# Designing a minibinder for an archaeal MoaD/ThiS family protein

The site on this MoaD/ThiS family protein, from a Nitrososphaeria archaeon, posed a problem of mixed chemistry. Hydrophobic side chains on its strands lay among charged and polar groups, so a binder had to cover the former without stranding the latter. All outcomes here are predictions, drawn from computed models of the complex rather than measurements.

Target sequence: MVSRVLIVQLYGHLRRDASSQYLEIRLGEKKPLIAALNLLPESVRRQILDERGGIRPGFLILVNDVDARTVHGYEVEVSDSDRIVIVPMIHGGGN

Starting binder, 64 residues: SFEELLKEAKNIIKGSKDPPRFRRIARTFIRSVEEALKSKSEEEAYKLFREYVAALAQMIEEEQ

Backbone model:
């Protein structure tokens, strides 16, 4: 059995703040998305989670390529071998 | 119309030469927009569509 970890892929300023595009986290068991995000380094976690542990506006978070906001309102579990993608939307994108 | 825009977006994805992962992400984005159009509003669906276009472009650009 090869090692299995949760992959967290970062874009934009999050990538720079973490000094890496990819973070590997071993969960050991399934966890709620929010709990997994709390395991991120503080330099990234503080930007994504507010003081109450909720996800701040301005980020797109994908779990296995699906927007976590629109499928289950962030009520998804993640496990080792899953991938989380986090994209800051402060670039705005065009009108 | 917005539904015609979504149909065109699906055709663009189908003919795209982007890597399979980004094409899969784009397809899930369209599905989420369609669900927002049905369960929420055209305004919310269009906002999501614009966010997804920008995010996908950023992801593709950073994967160079």

The binder's second helix faced target Q9, L60, L62, D65 and T70. Its third helix ran from target D67 and R69 past V87 to Y11 and R15. Each design was built on, and compared with, the baseline, meaning the best design up to that point. Below, residues belong to the binder unless labelled as the target's.

## M59->I + E62->Y

Under M59->I + E62->Y, predicted affinity fell sharply. Isoleucine kept methionine's contacts with target Y11 and V87. Tyrosine hydrogen-bonded to target Q21 but gave up glutamate's salt bridge to target R15 and its bond to the target G12 backbone. Losing those polar contacts was a plausible cause.

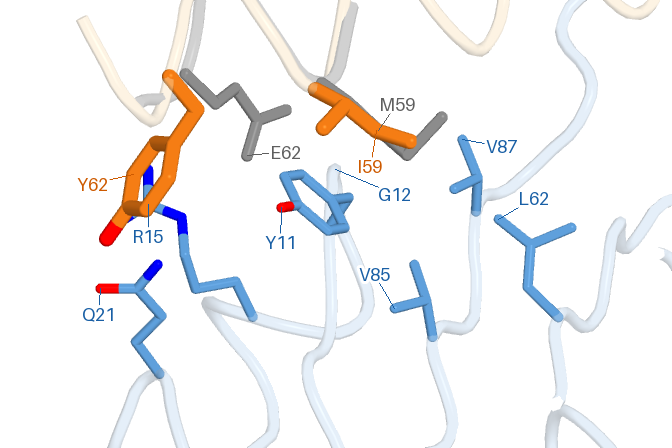
E62->Y and M59->I near target Y11, G12, R15 and V87, with old side chains gray, new ones orange and target residues blue. Only one of the repeated predictions is pictured each time, with dashes for its possible hydrogen bonds; the description keeps to bonds found in a majority of the models.

## R21->Q + M59->W

Against the target, R21->Q + M59->W made for a much worse predicted binder. Glutamine preserved the hydrogen bond to target Q9 but not the salt bridge to target D65. Tryptophan still met target Y11 and V87, though its bulk may have displaced nearby E63, whose hydrogen bonds disappeared.

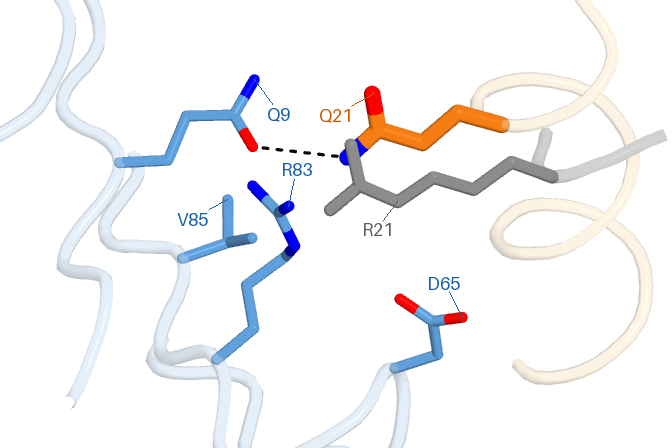
R21->Q near target Q9, D65 and R83.

## T28->I + E62->Y

Following T28->I + E62->Y, the target was expected to be bound far more weakly. Isoleucine could not replace threonine's hydrogen bond to the target D65 backbone. Tyrosine lay against target G12 and H13, without the salt bridge to target R15, and R21 also lost its polar contacts.

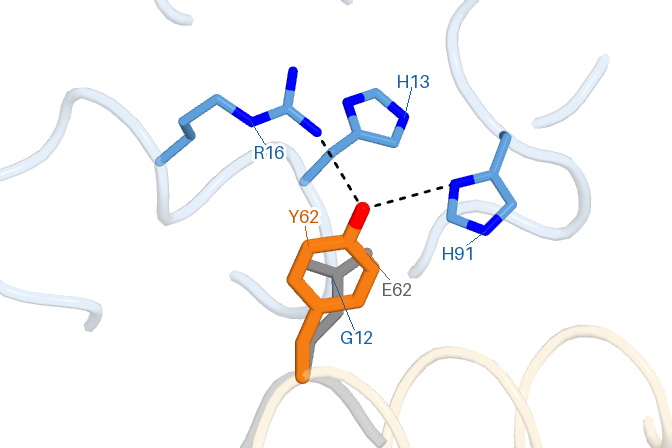
E62->Y near target G12 and H13, with the old binder laid onto the new pose.

## Y52->N + Q58->R

Under Y52->N + Q58->R, computed affinity dropped steeply, and the binder could not be placed reliably. Y52 had covered target L60 and hydrogen-bonded to target D67, whereas Q58 had only grazed the surface. That made the missing ring the likelier cause.

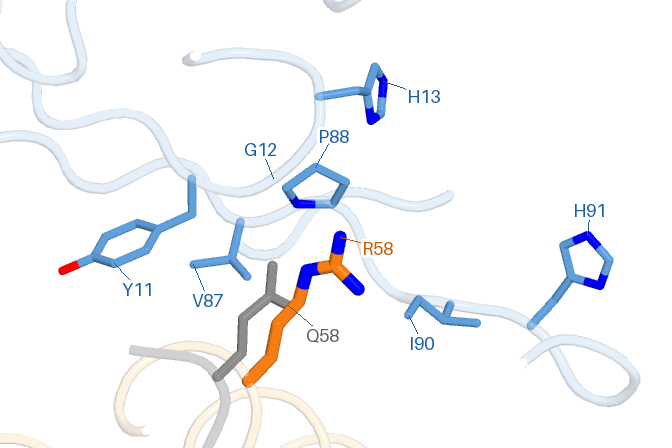
Q58->R near target Y11, G12, V87 and P88.

## R50->Q + E51->T

R50->Q + E51->T left predicted binding about the same. Position 50 had no lasting target contact either way. Threonine gave up the salt bridge to target R69 but stayed against target M89, which A55 now also reached. That salt bridge appeared dispensable.

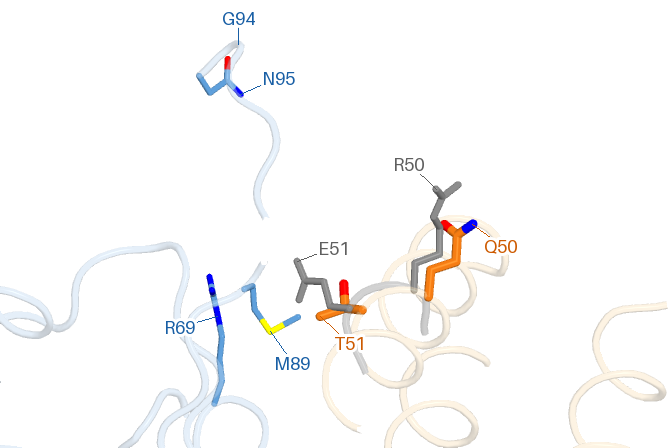
E51->T and R50->Q, with target R69 and M89.

## A55->D + E63->D

Following A55->D + E63->D, modelled binding was far weaker and the binder shifted position. A55 had sat close to target L60 and V87, a hydrophobic setting probably unsuited to a carboxylate, and its replacement met target Y11 instead. The shorter D63 lost glutamate's hydrogen bonds to target Q9, Y11 and Q21.

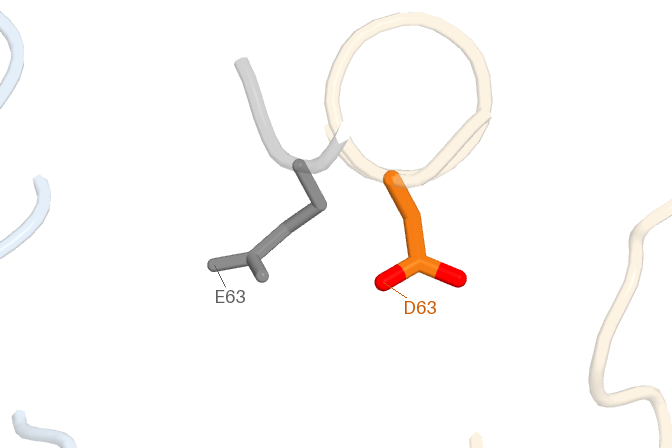
E63->D, with the old binder laid onto the new pose and no target residue close enough to draw.

## F29->D + R50->M

Under F29->D + R50->M, predicted affinity collapsed, leaving no trustworthy model of the complex. F29 had rested on target L60 and L62, while R50 had made no stable contact. The likely fault was a charge facing those leucines in place of a nonpolar ring.

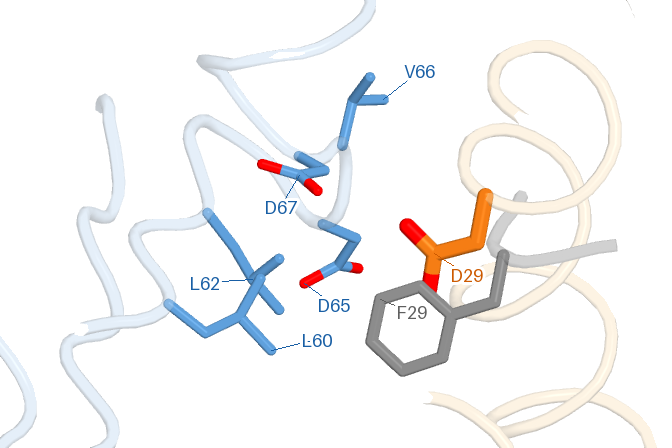
F29->D near target L60 and L62, with the variant laid onto the earlier design's pose.

## T28->N + S32->A

Against the target, T28->N + S32->A made for a better predicted binder, which became the baseline. Asparagine kept the hydrogen bond to the target D65 backbone, while alanine lost serine's bond to target T70. The contacts did not explain the gain. Alanine's preference for helices may have helped, but neither substitution was tested alone.

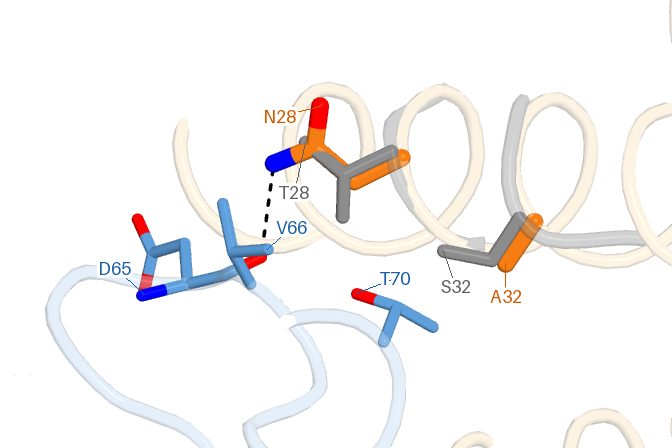
T28->N and S32->A near target D65, V66 and T70.

## I25->N + M59->I

Following I25->N + M59->I, the target was expected to be bound less well. I25 had pressed against target L62 and D65, whereas asparagine only brushed the latter, and F29 lost target L60. I59 retained methionine's partners, so thinner hydrophobic coverage by the second helix was a reasonable suspect.

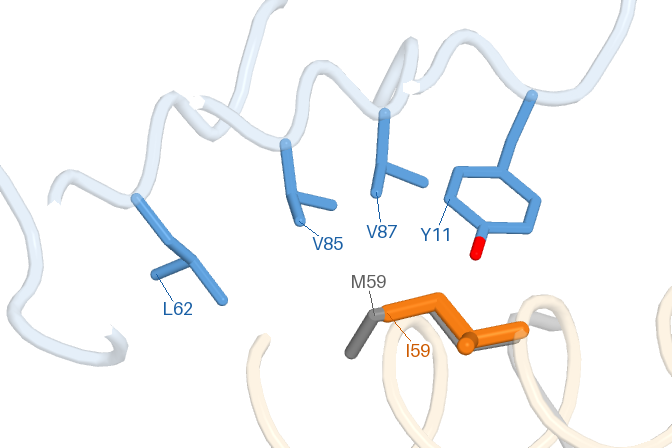
M59->I near target Y11, L62, V85 and V87.

## R21->E + E62->Y

Under R21->E + E62->Y, computed affinity went down sharply. E21 left the interface, losing the bond to target Q9, although an acid might have seemed to suit nearby target R83. Repulsion from target D65 may have outweighed that attraction. Tyrosine again traded the target R15 salt bridge and G12 bond for a bond to target Q21.

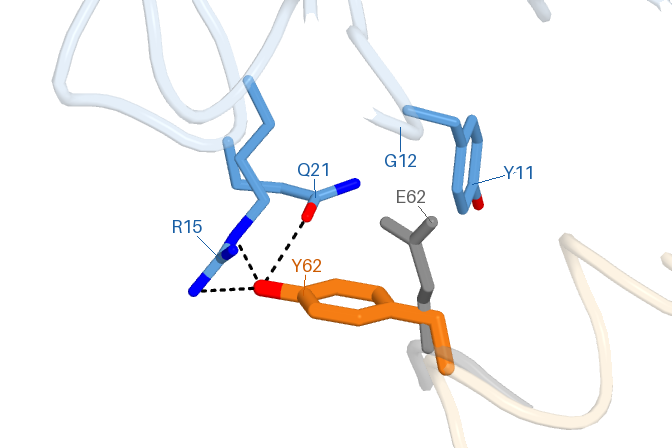
E62->Y near target Y11, G12, R15 and Q21.

## L48->M + E51->I

L48->M + E51->I gave an essentially unchanged binder in the predictions. Leucine and methionine both merely skimmed the target. Isoleucine dropped the salt bridge to target R69 and hardly reached target M89, which A55 picked up. Both positions appeared tolerant.

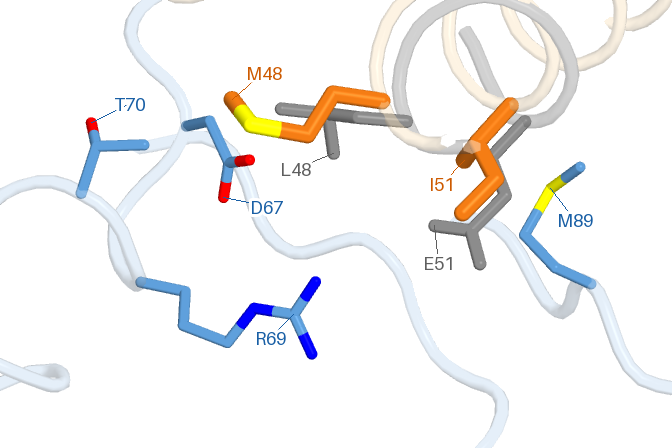
E51->I and L48->M near target R69, T70 and M89.

## F49->L + E51->Q

Following F49->L + E51->Q, predicted binding improved, and both substitutions joined the baseline. Position 49 stayed clear of the target. Glutamine lay against target M89 without the salt bridge to target R69. The E62 backbone gained a bond to target Q21, while E63 lost its hydrogen bonds, which were therefore apparently not essential. These changes offered no clear explanation for the gain.

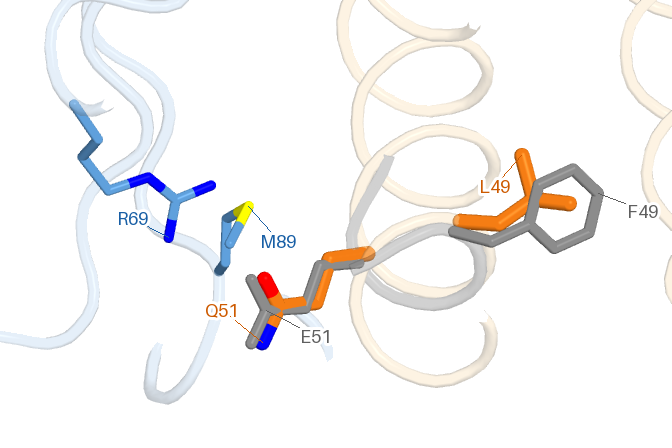
E51->Q and F49->L, with target R69 and M89.

## R21->D + R24->N

Under R21->D + R24->N, modelled affinity declined. Both arginines had formed salt bridges with target D65. Asparagine still hydrogen-bonded to it, but aspartate made little contact and lost target Q9 and R83. This edge of the site seemed to prefer positive charge.

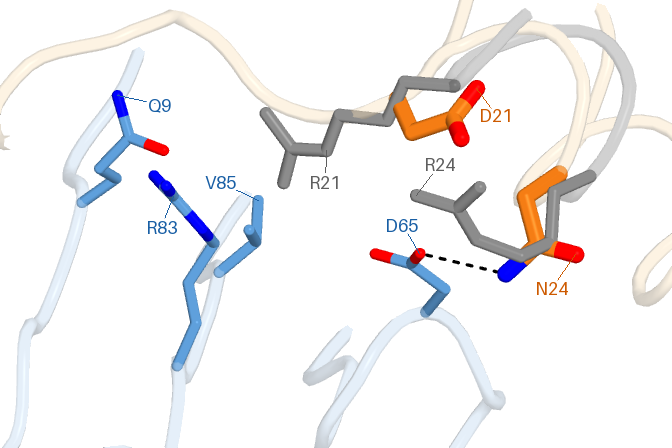
R21->D and R24->N near target Q9, D65 and R83.

## N28->R + Y52->W

Against the target, N28->R + Y52->W made for a far poorer predicted binder. Arginine lay against target V66 and gave up the bond to the target D65 backbone. Tryptophan kept target L60 but lost tyrosine's bond to target D67. Neither larger side chain seemed to fit the local polar geometry.

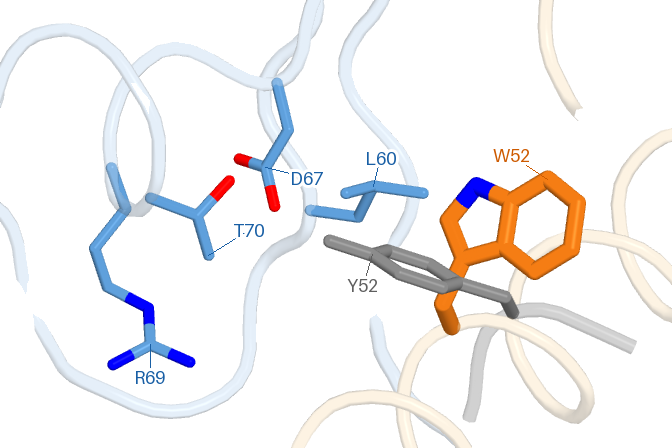
Y52->W near target L60, D67, R69 and T70.

## L48->Q + M59->L

Following L48->Q + M59->L, binding was expected to weaken. Position 48 remained marginal, and leucine still met target Y11 and V87. However, Y52 lost target L60, and R21 lost target Q9 and R83. A branched side chain at 59 may have seated the binder less well than flexible methionine.

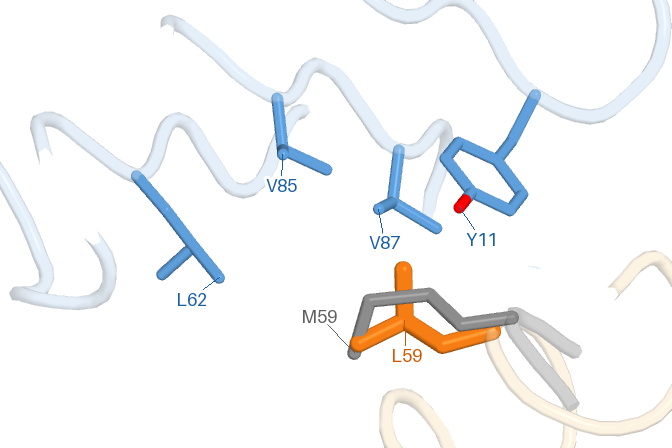
M59->L near target Y11, L62, V85 and V87.

## I25->L + F29->Y

Under I25->L + F29->Y, predicted affinity fell a long way. Leucine kept isoleucine's partners, but tyrosine scarcely reached target L60 and L62, and R21 lost target Q9, D65 and R83. The added hydroxyl may have been hard to accommodate against the leucines.

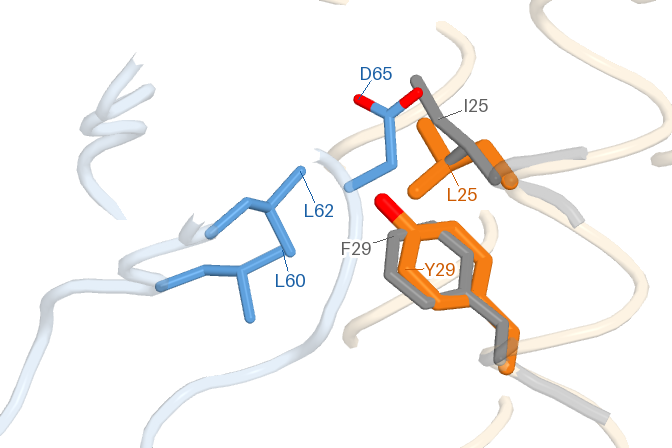
I25->L and F29->Y near target L60, L62 and D65.

## L48->E + E62->I

L48->E + E62->I made for a much worse computed binder. E48 gained a salt bridge to target R69, although K40 also came near that like charge. I62 touched target Y11 and R15 but kept none of glutamate's polar bonds. The new salt bridge apparently could not compensate.

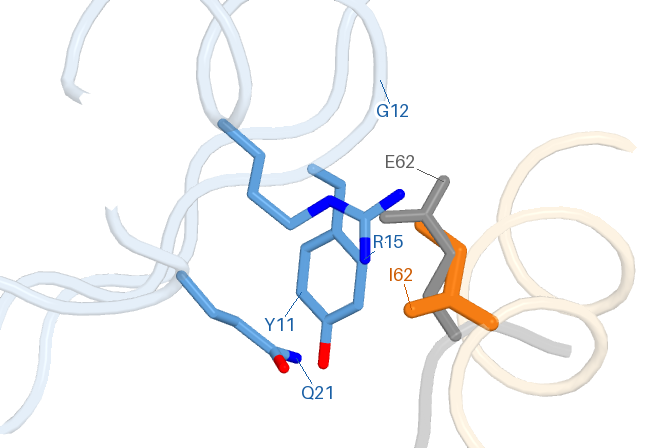
E62->I near target Y11, G12, R15 and Q21.

## N28->I + E62->H

Following N28->I + E62->H, the target was predicted to be bound far less tightly. Isoleucine exchanged the bond to the target D65 backbone for contact with target V66. Histidine retained only target Y11, suggesting that polarity without negative charge was not enough beside target R15.

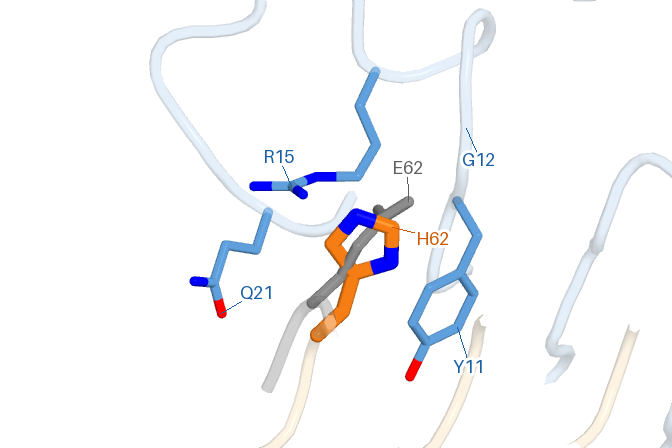
E62->H near target Y11, G12, R15 and Q21.

## Q51->R + Y52->F

Under Q51->R + Y52->F, modelled affinity went down. Arginine bonded to the target F59 backbone but brought positive charge close to target R69. Phenylalanine kept its contacts with target L60 and D67, without the hydroxyl's hydrogen bond. Either repulsion or the lost bond could have accounted for the decline.

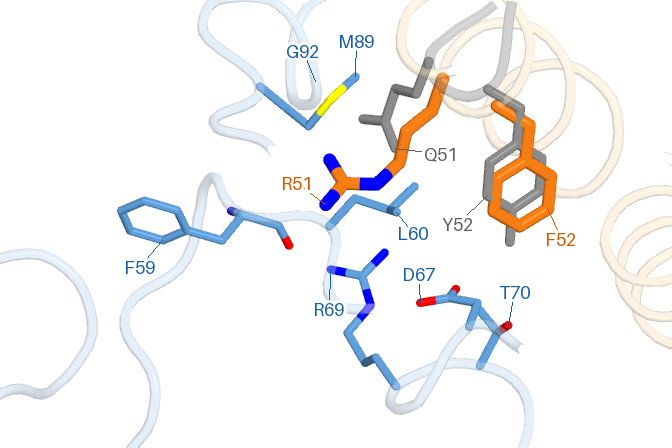
Y52->F and Q51->R near target F59, L60, D67 and R69.

## T28->N + S32->A + F49->L + E51->Q

The best design carried these four substitutions. It was predicted to bind better than the starting binder, with a confidently modelled interface.

Final sequence: SFEELLKEAKNIIKGSKDPPRFRRIARNFIRAVEEALKSKSEEEAYKLLRQYVAALAQMIEEEQ

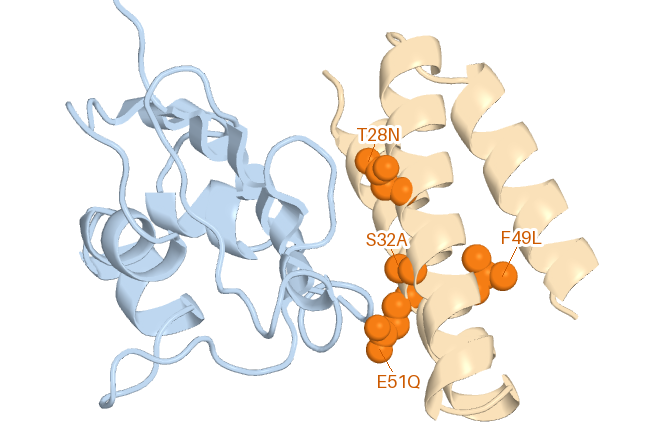
The final complex, with the target pale blue, the binder pale orange and side chains that differ from the start as orange spheres.

## What the target wanted

Substitutions always came in pairs, so preferences at single positions remained inferences. The predictions favored a hydrophobic center: I25 and F29 over target L62, F29 and Y52 over target L60, and unbranched M59 against target Y11 and V87. Y52 also supplied a hydroxyl for target D67.

At the edges, they favored arginines at 21 and 24 for target D65, a small hydrogen-bonding residue such as asparagine at 28 for that residue's backbone, and glutamate at 62 for target R15 and G12. Every design that replaced E62 was predicted to bind far worse.

Positions 32 and 48 to 51 offered the most freedom, with neutral glutamine at 51 serving well beside target M89 and no apparent need for a salt bridge to target R69. The predictions argued against acids at 21, 29 or 55, a hydroxyl on the ring at 29, positive charge at 51, and trading the hydrogen bonds at 28, 52 or 62 for hydrophobic bulk.